Biochemist: The target is the regulator of ribonuclease activity B domain-containing protein from Xanthomonadales.

Target sequence: MDENGEVLWRLAAHGDDLSIARDIDFSLDFDNEQAALECGVFLFRNEFKVQLQPPLEDEPGSPWSVQVIAYMVPNHAEITHLEGYLKQVAGHFGGDCTGWGCLQQTGGVPAA

Starting minibinder sequence: PPQWMLDMARGLRRNLGYSDELIAEILDAVLKYLRIEVANGGDGTPLRVRIGDREFTIRIVIDEDVVIIQVRDHNTRRAYIKLASLEDVRRALQ

Structure prediction before any mutation:
Amino acid sequence: MDENGEVLWRLAAHGDDLSIARDIDFSLDFDNEQAALECGVFLFRNEFKVQLQPPLEDEPGSPWSVQVIAYMVPNHAEITHLEGYLKQVAGHFGGDCTGWGCLQQTGGVPAA
Amino acid sequence: PPQWMLDMARGLRRNLGYSDELIAEILDAVLKYLRIEVANGGDGTPLRVRIGDREFTIRIVIDEDVVIIQVRDHNTRRAYIKLASLEDVRRALQ
Repeated sequence: MDENGEVLWRLAAHGDDLSIARDIDFSLDFDNEQAALECGVFLFRNEFKVQLQPPLEDEPGSPWSVQVIAYMVPNHAEITHLEGYLKQVAGHFGGDCTGWGCLQQTGGVPAA
Repeated sequence: PPQWMLDMARGLRRNLGYSDELIAEILDAVLKYLRIEVANGGDGTPLRVRIGDREFTIRIVIDEDVVIIQVRDHNTRRAYIKLASLEDVRRALQ
């Protein structure tokens, strides 16, 4: 089981209903503004929702973060495919796709 | 409100942790400055704005069909950037 499979398994083990679509946020990290903005604009023109967070001044080594938001059911194949595409795009602009996350979805039935 | 504004509100909440009231005031200021900057070509000239006891800088850069909206909080030294289509922004300003 790979890293993405472990994250999905842990979500389900903690009560997540993986059948519920949600925003999946992918992080692409860059060491400079120009690369981040060029990558972000490219992805936006290719129909992605894009936002950015400039370096956090109170955190040493904080990168320019390009955040791609994809609304989807979090299945392993689709997340891994999109992650692979985003790694290729980030690499073209001199950065890397460093991870993804999402908000937990319980389906309204809390665990006892 | 248009979808790009809802998305920006979510981003401000998630990335900067703001209340809905503060987010609404920030977005109102962004809309007002967008009216000016869309008319003037959007070159990234900073606008400083005070909301309550916080100070923000809003910058708007227009790159052909893409609007780049930056909000910087001078109290926390954090910032957020949203990309939106110029066409959708123009519709929201009508």

Structural biologist: Every structure here is a computed model of the complex, and every binding outcome is a prediction.

Biochemist: On the binder's fourth strand, A79 rests against target P54, while L83 packs against target G40, V41, F44 and V50 and shares a backbone hydrogen bond with V50. Does A79I+L83M loosen the binder's hold?

Structural biologist: Yes, the predicted hold is far weaker, and no reliable binding arrangement emerges. Isoleucine may crowd the proline, or methionine may fit the hydrophobic patch poorly, but the two effects can't be separated.

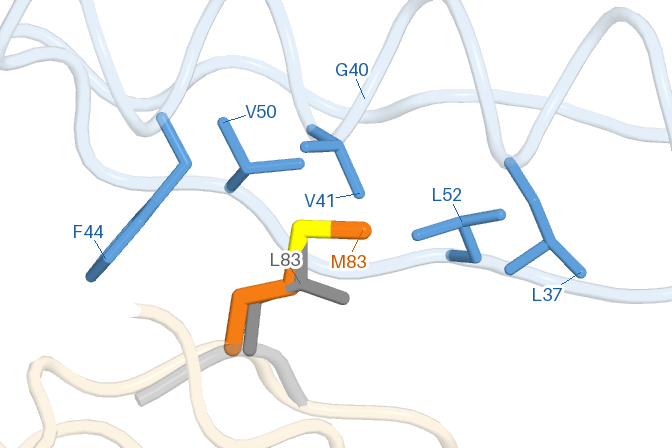
L83M near target G40, V41, F44 and V50, with the old side chain gray, the new one orange and target residues blue. Dashes in these pictures mark polar contacts in a single prediction; the text follows the consensus of the predictions, so the two can differ.

Biochemist: Should L83Q, changing only that leucine against the hydrophobic patch, bind worse than the template, our best design so far?

Structural biologist: Yes, it is expected to bind far worse, with no dependable placement on the target. Burying a polar amide among nonpolar side chains probably costs hydrogen bonds to water that nothing replaces.

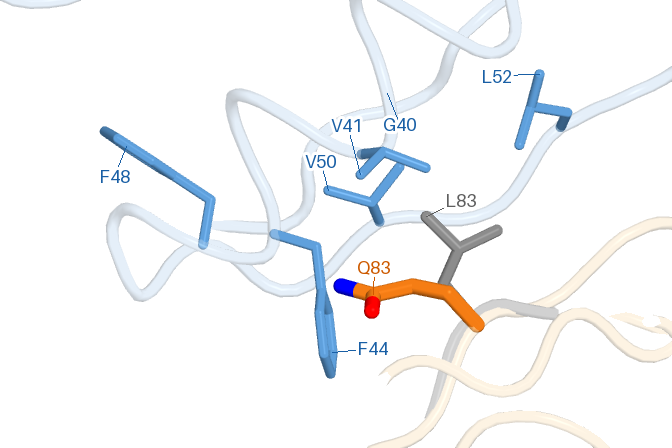
L83Q laid onto the earlier design's pose, near target V41, F44, V50 and L52.

Biochemist: Next door, binder K82 only grazes target V50. Describe the change in predicted affinity from K82R.

Structural biologist: Predicted affinity falls steeply, and the complex can't be modelled with confidence. The charge is conserved, and lysine's marginal contact doesn't explain such a loss.

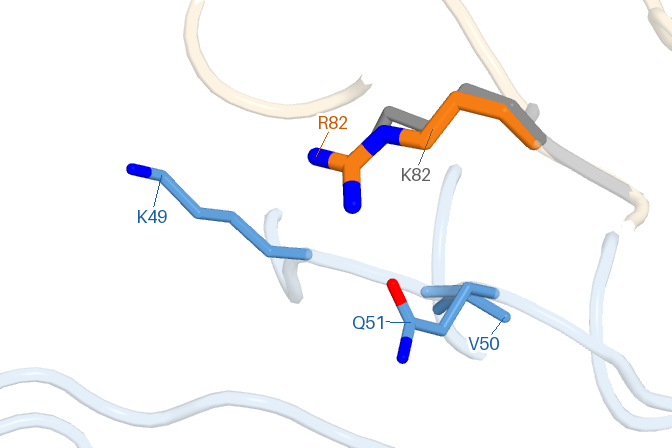
K82R beside target K49, V50 and Q51.

Biochemist: H74, in a binder loop, has no lasting contact with the target. Does H74N weaken the hold?

Structural biologist: No, the predicted hold becomes firmer, so H74N joins the template. Asparagine stays clear of the target too, leaving the gain unexplained by contacts. It often suits turns and might help the loop's shape.

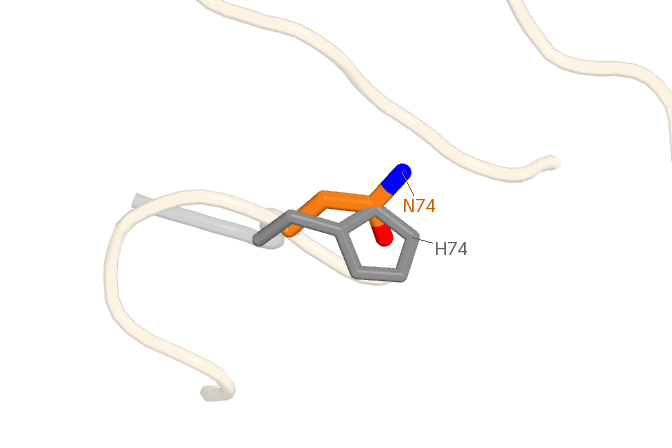
H74N, with no target residue close enough to be drawn.

Biochemist: Y80, on the binder's fourth strand, packs against target Q51 and hydrogen-bonds to it. Should the Y80R mutant bind worse than the template?

Structural biologist: Yes, far worse by prediction. The arginine packs and hydrogen-bonds with target Q53 instead. Binder N15 trades target Q53 and Q67 for Q51, and binder D63 loses its backbone hydrogen bond to target R45. That rearrangement may be costly in this template, despite some new packing elsewhere.

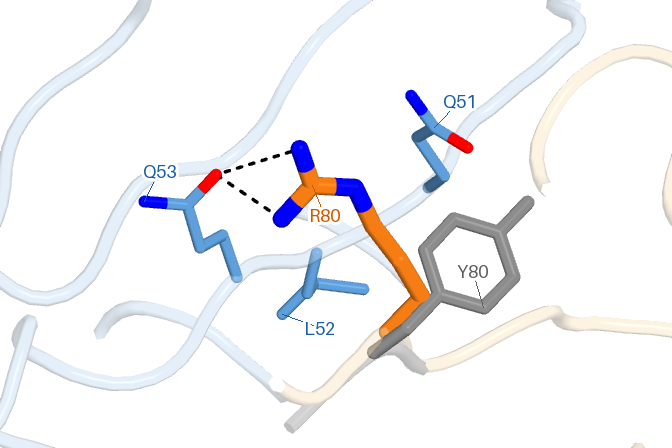
Y80R beside target Q51, L52 and Q53.

Biochemist: What does A79K do to predicted affinity, replacing the alanine that lies against target P54?

Structural biologist: It drops sharply, and no convincing complex forms. A long, charged side chain may not fit where a methyl group meets the proline ring. A preference for something small would also fit the A79I+L83M result.

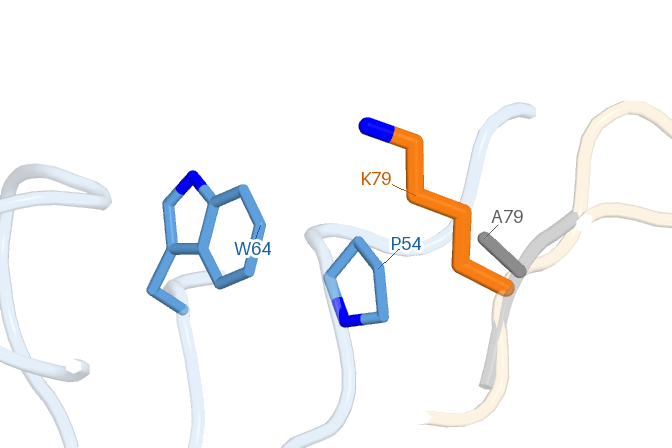
A79K near target P54 and W64.

Biochemist: Binder K82 now just brushes target V50 and Q51. Does K82F reduce the hold?

Structural biologist: No, the modelled hold is firmer, and K82F is carried forward. The phenylalanine packs against target Q51, plausibly offering the glutamine a flat, rigid surface that lysine and arginine lack. Binder V66 also gains target V41 and binder Y80 packs on target Q53, although binder N15 loses Q53 and Q67 and binder D63 loses a salt bridge to R45.

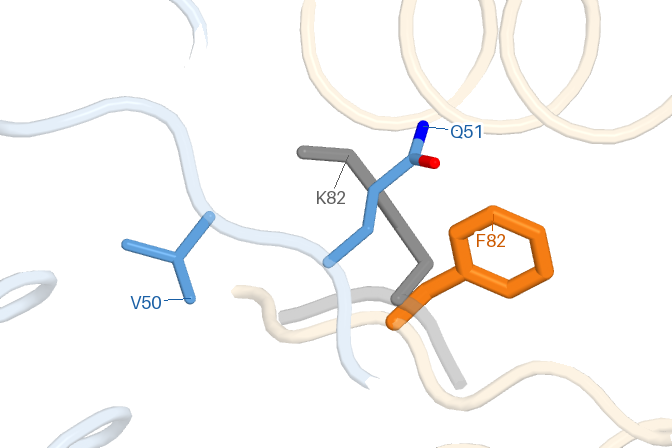
K82F beside target V50 and Q51.

Biochemist: Neither W4 in the binder's first helix nor V61 in its second strand touches the target consistently. Should W4F+V61R bind worse than the template?

Structural biologist: No, it should bind about the same, so the template stays. F4 remains out of contact, while R61 forms a salt bridge with target E33. Binder D7 loses its packing on target K49 and binder R10 its salt bridge to target D23, which may offset the gain.

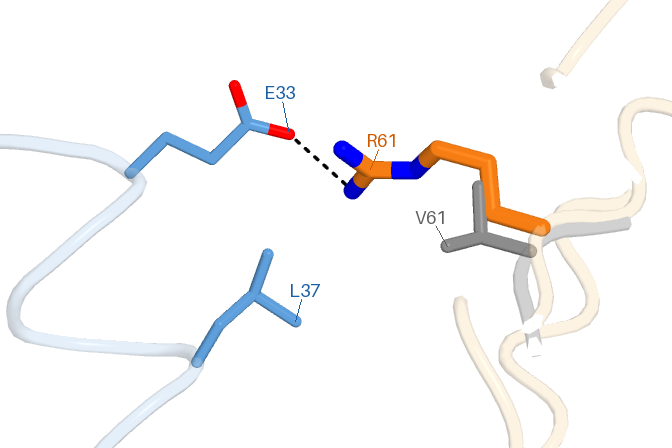
V61R near target E33 and L37.

Biochemist: D7, in the binder's first helix, packs against target K49 and forms a salt bridge with it, while binder Y80 now leans on target Q53. Describe the predicted effect of D7L+Y80R.

Structural biologist: Predicted affinity rises, and both substitutions enter the template. L7 still packs against K49 and adds a backbone hydrogen bond to target Q51. R80 packs on Q51 and hydrogen-bonds to it and to target Q67. Binder R10 leaves the like charge of K49, packs against target D23 and I69, and gains a salt bridge to target D25. The helix may be better seated, but neither substitution can be credited alone. Y80R fared badly without L7 and F82, so context seems to matter.

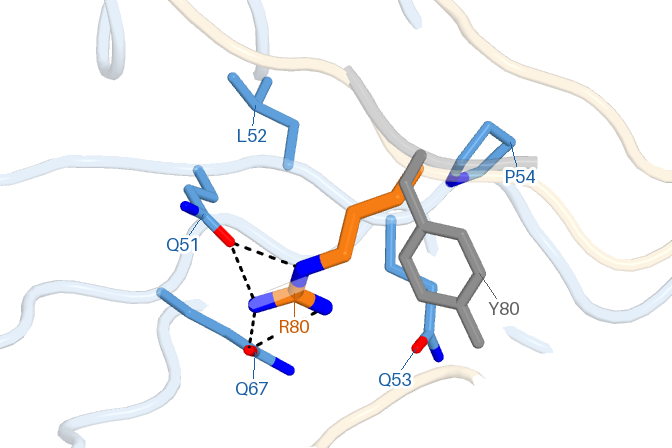
Y80R near target Q51, Q53 and Q67.

Biochemist: Binder L83 now nestles against target F44, V50 and L52. Does L83A loosen the hold?

Structural biologist: Yes, the predicted hold is greatly reduced, with no trustworthy bound position. Alanine is nonpolar but probably too short to fill the space. Together with L83Q, this suggests the site needs both bulk and hydrophobicity.

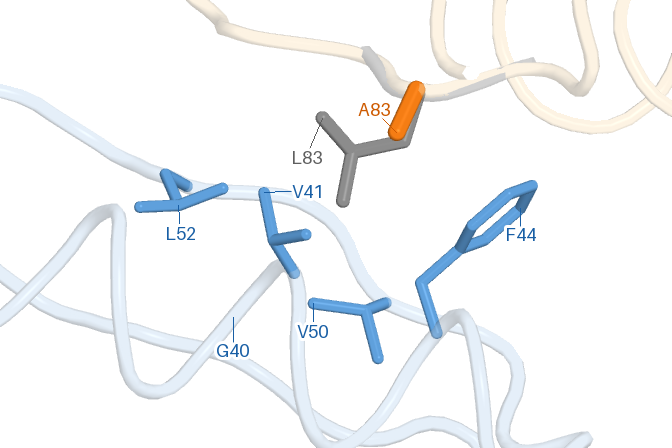
L83A laid onto the earlier design's pose, near target F44, V50 and L52.

Biochemist: Binder R80 packs on target Q51 and hydrogen-bonds to Q51 and Q67. Should R80V bind worse than the template?

Structural biologist: No, the prediction is about the same, and R80 stays. Valine keeps the packing on Q51 without those hydrogen bonds. They may be worth little where water competes for them, or valine's liking for strands may compensate.

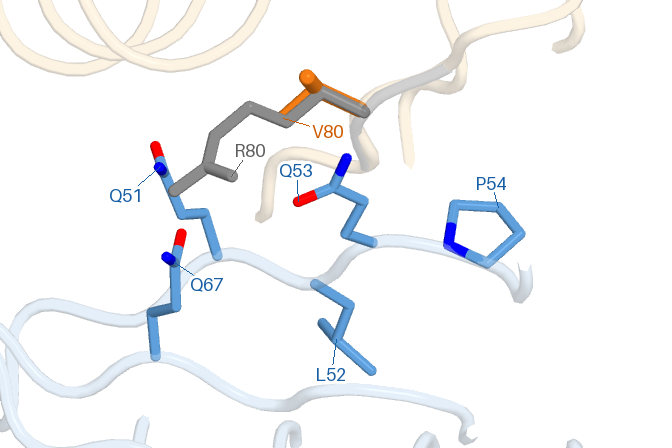
R80V near target Q51, Q53 and Q67.

Biochemist: Along the binder's fourth strand, R78 lies against target L56 and F82 against target Q51. How does predicted affinity respond to R78Y+F82H?

Structural biologist: It falls. Y78 still packs on L56, but H82 scarcely reaches Q51, and binder R80 stops packing there too. The smaller, more polar ring may cover Q51 less well, though the tyrosine could share the blame.

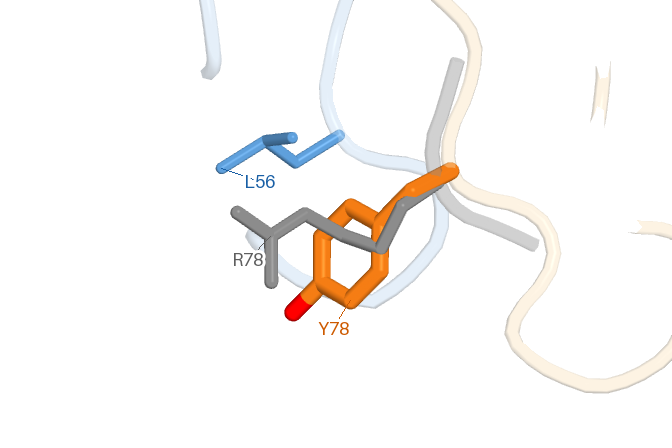
R78Y beside target L56.

Biochemist: Does F82L, changing only the ring that rests on target Q51, reduce the hold?

Structural biologist: Yes, the computed hold is weaker. Leucine still packs on Q51, and contacts even appear elsewhere, such as binder R80 hydrogen-bonding to target Q53, so lost contacts don't explain it. Phenylalanine's broad, flat face may matter more than hydrophobicity alone.

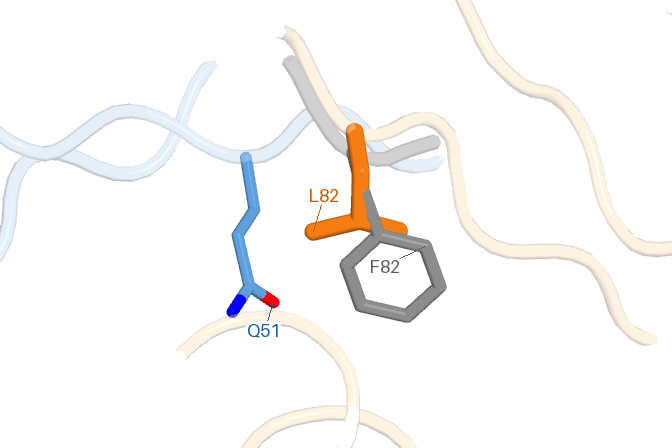
F82L beside target Q51.

Biochemist: R14, in the binder's first helix, forms a salt bridge with target D25 and packs against target L103. Should R14Q bind worse than the template?

Structural biologist: No, it should bind about equally, and R14 is retained. Glutamine gives up the salt bridge and only skims L103. Binder R10 also pairs with D25, which may make R14 dispensable.

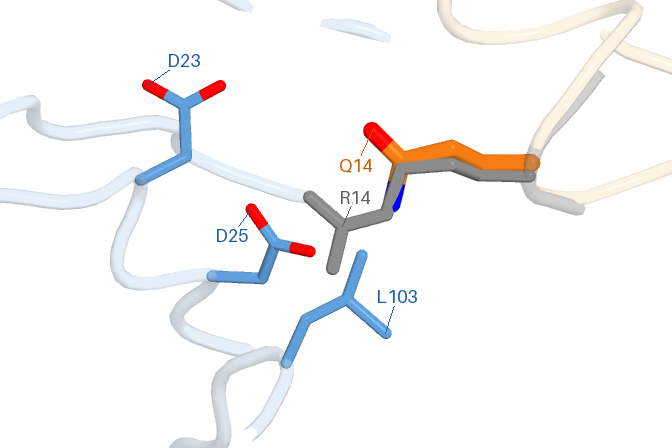
R14Q near target D23, D25 and L103.

Biochemist: D63, on the binder's second strand, now makes only glancing contact with target R45. Describe the change in predicted affinity from D63M.

Structural biologist: Predicted affinity holds steady, so the template is unchanged. Methionine hardly meets R45 either. The position is probably too peripheral for its charge to count for much.

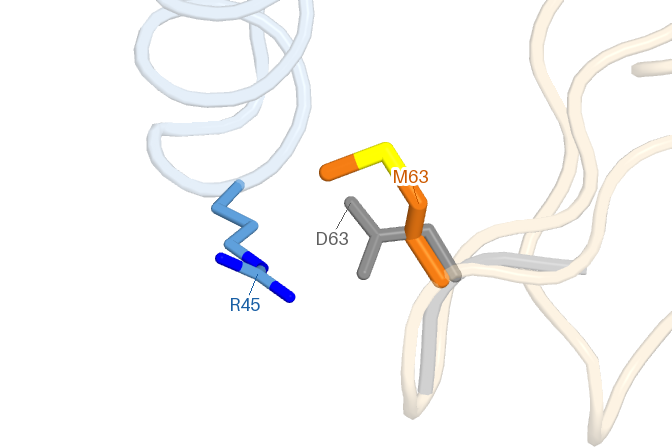
D63M near target R45.

Biochemist: D65, in the following binder loop, forms a salt bridge with target R45. Does D65E weaken the hold?

Structural biologist: No, the predicted hold is essentially unaffected, and D65 stays. Glutamate keeps the salt bridge, presumably because the loop and the flexible arginine can accommodate the extra methylene.

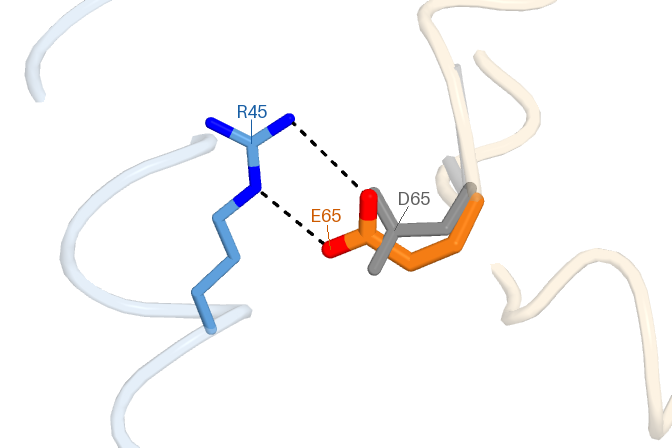
D65E beside target R45.

Biochemist: On the binder's fourth strand, R78 packs against target L56, and S85 sits at the fringe of target F44. Should R78M+S85L bind worse than the template?

Structural biologist: Yes, it is expected to bind worse. L85 packs on F44, but M78 has no stable target contact, and binder R80 loses its packing on target Q51. Those losses may outweigh the added hydrophobic contact, although neither substitution appears alone.

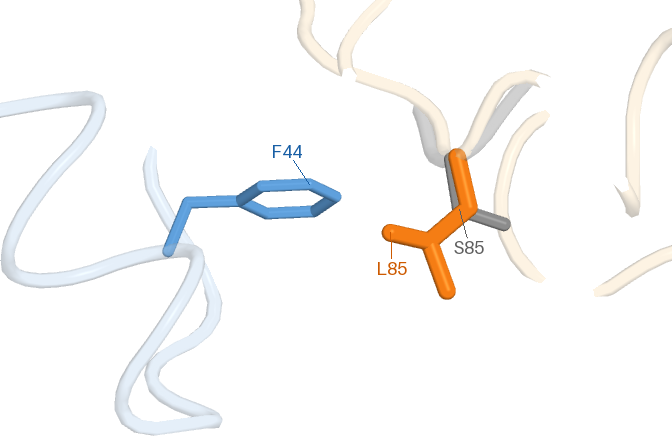
S85L beside target F44.

Biochemist: Which design comes out best overall?

Structural biologist: The one carrying D7L+H74N+Y80R+K82F. It is predicted to bind far better than the starting design, with a confidently modelled interface.

Its sequence is: PPQWMLLMARGLRRNLGYSDELIAEILDAVLKYLRIEVANGGDGTPLRVRIGDREFTIRIVIDEDVVIIQVRDNNTRRARIFLASLEDVRRALQ

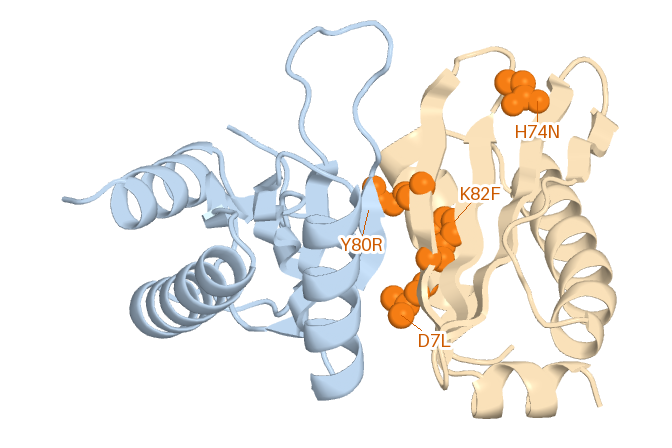
The whole final complex, with the target pale blue, the binder pale orange and side chains that differ from the start as orange spheres.

Biochemist: What does this target want from a binder?

Structural biologist: The predictions favor a binder strand paired with the target's strand, with I81 hydrogen-bonding backbone to backbone with target L52 and packing against L52, P54 and W64. Beside it, they favor leucine at 83 to fill the patch of target F44, V50 and L52, a small alanine at 79 against target P54, and phenylalanine at 82 over target Q51. Position 80 takes arginine or valine once L7 and F82 are present, and the loop away from the interface favors asparagine at 74.

Around that core, binder L7 meets target K49 and Q51, and binder V66 packs against target V41, F44 and R45. Charges are complementary, with binder R10 facing target D23 and D25, binder R72 facing E57, and binder E64 and D65 facing R45, though several of these positions are never varied. Binder positions 14 and 63 tolerate the changes tried, and 65 accepts either acid.

The predictions argue against glutamine or alanine at 83, lysine at 79, and arginine or leucine at 82. Replacing R78 also looks risky, though that evidence comes only from double mutants. An extra salt bridge or hydrophobic contact at the rim does not by itself guarantee better predicted binding.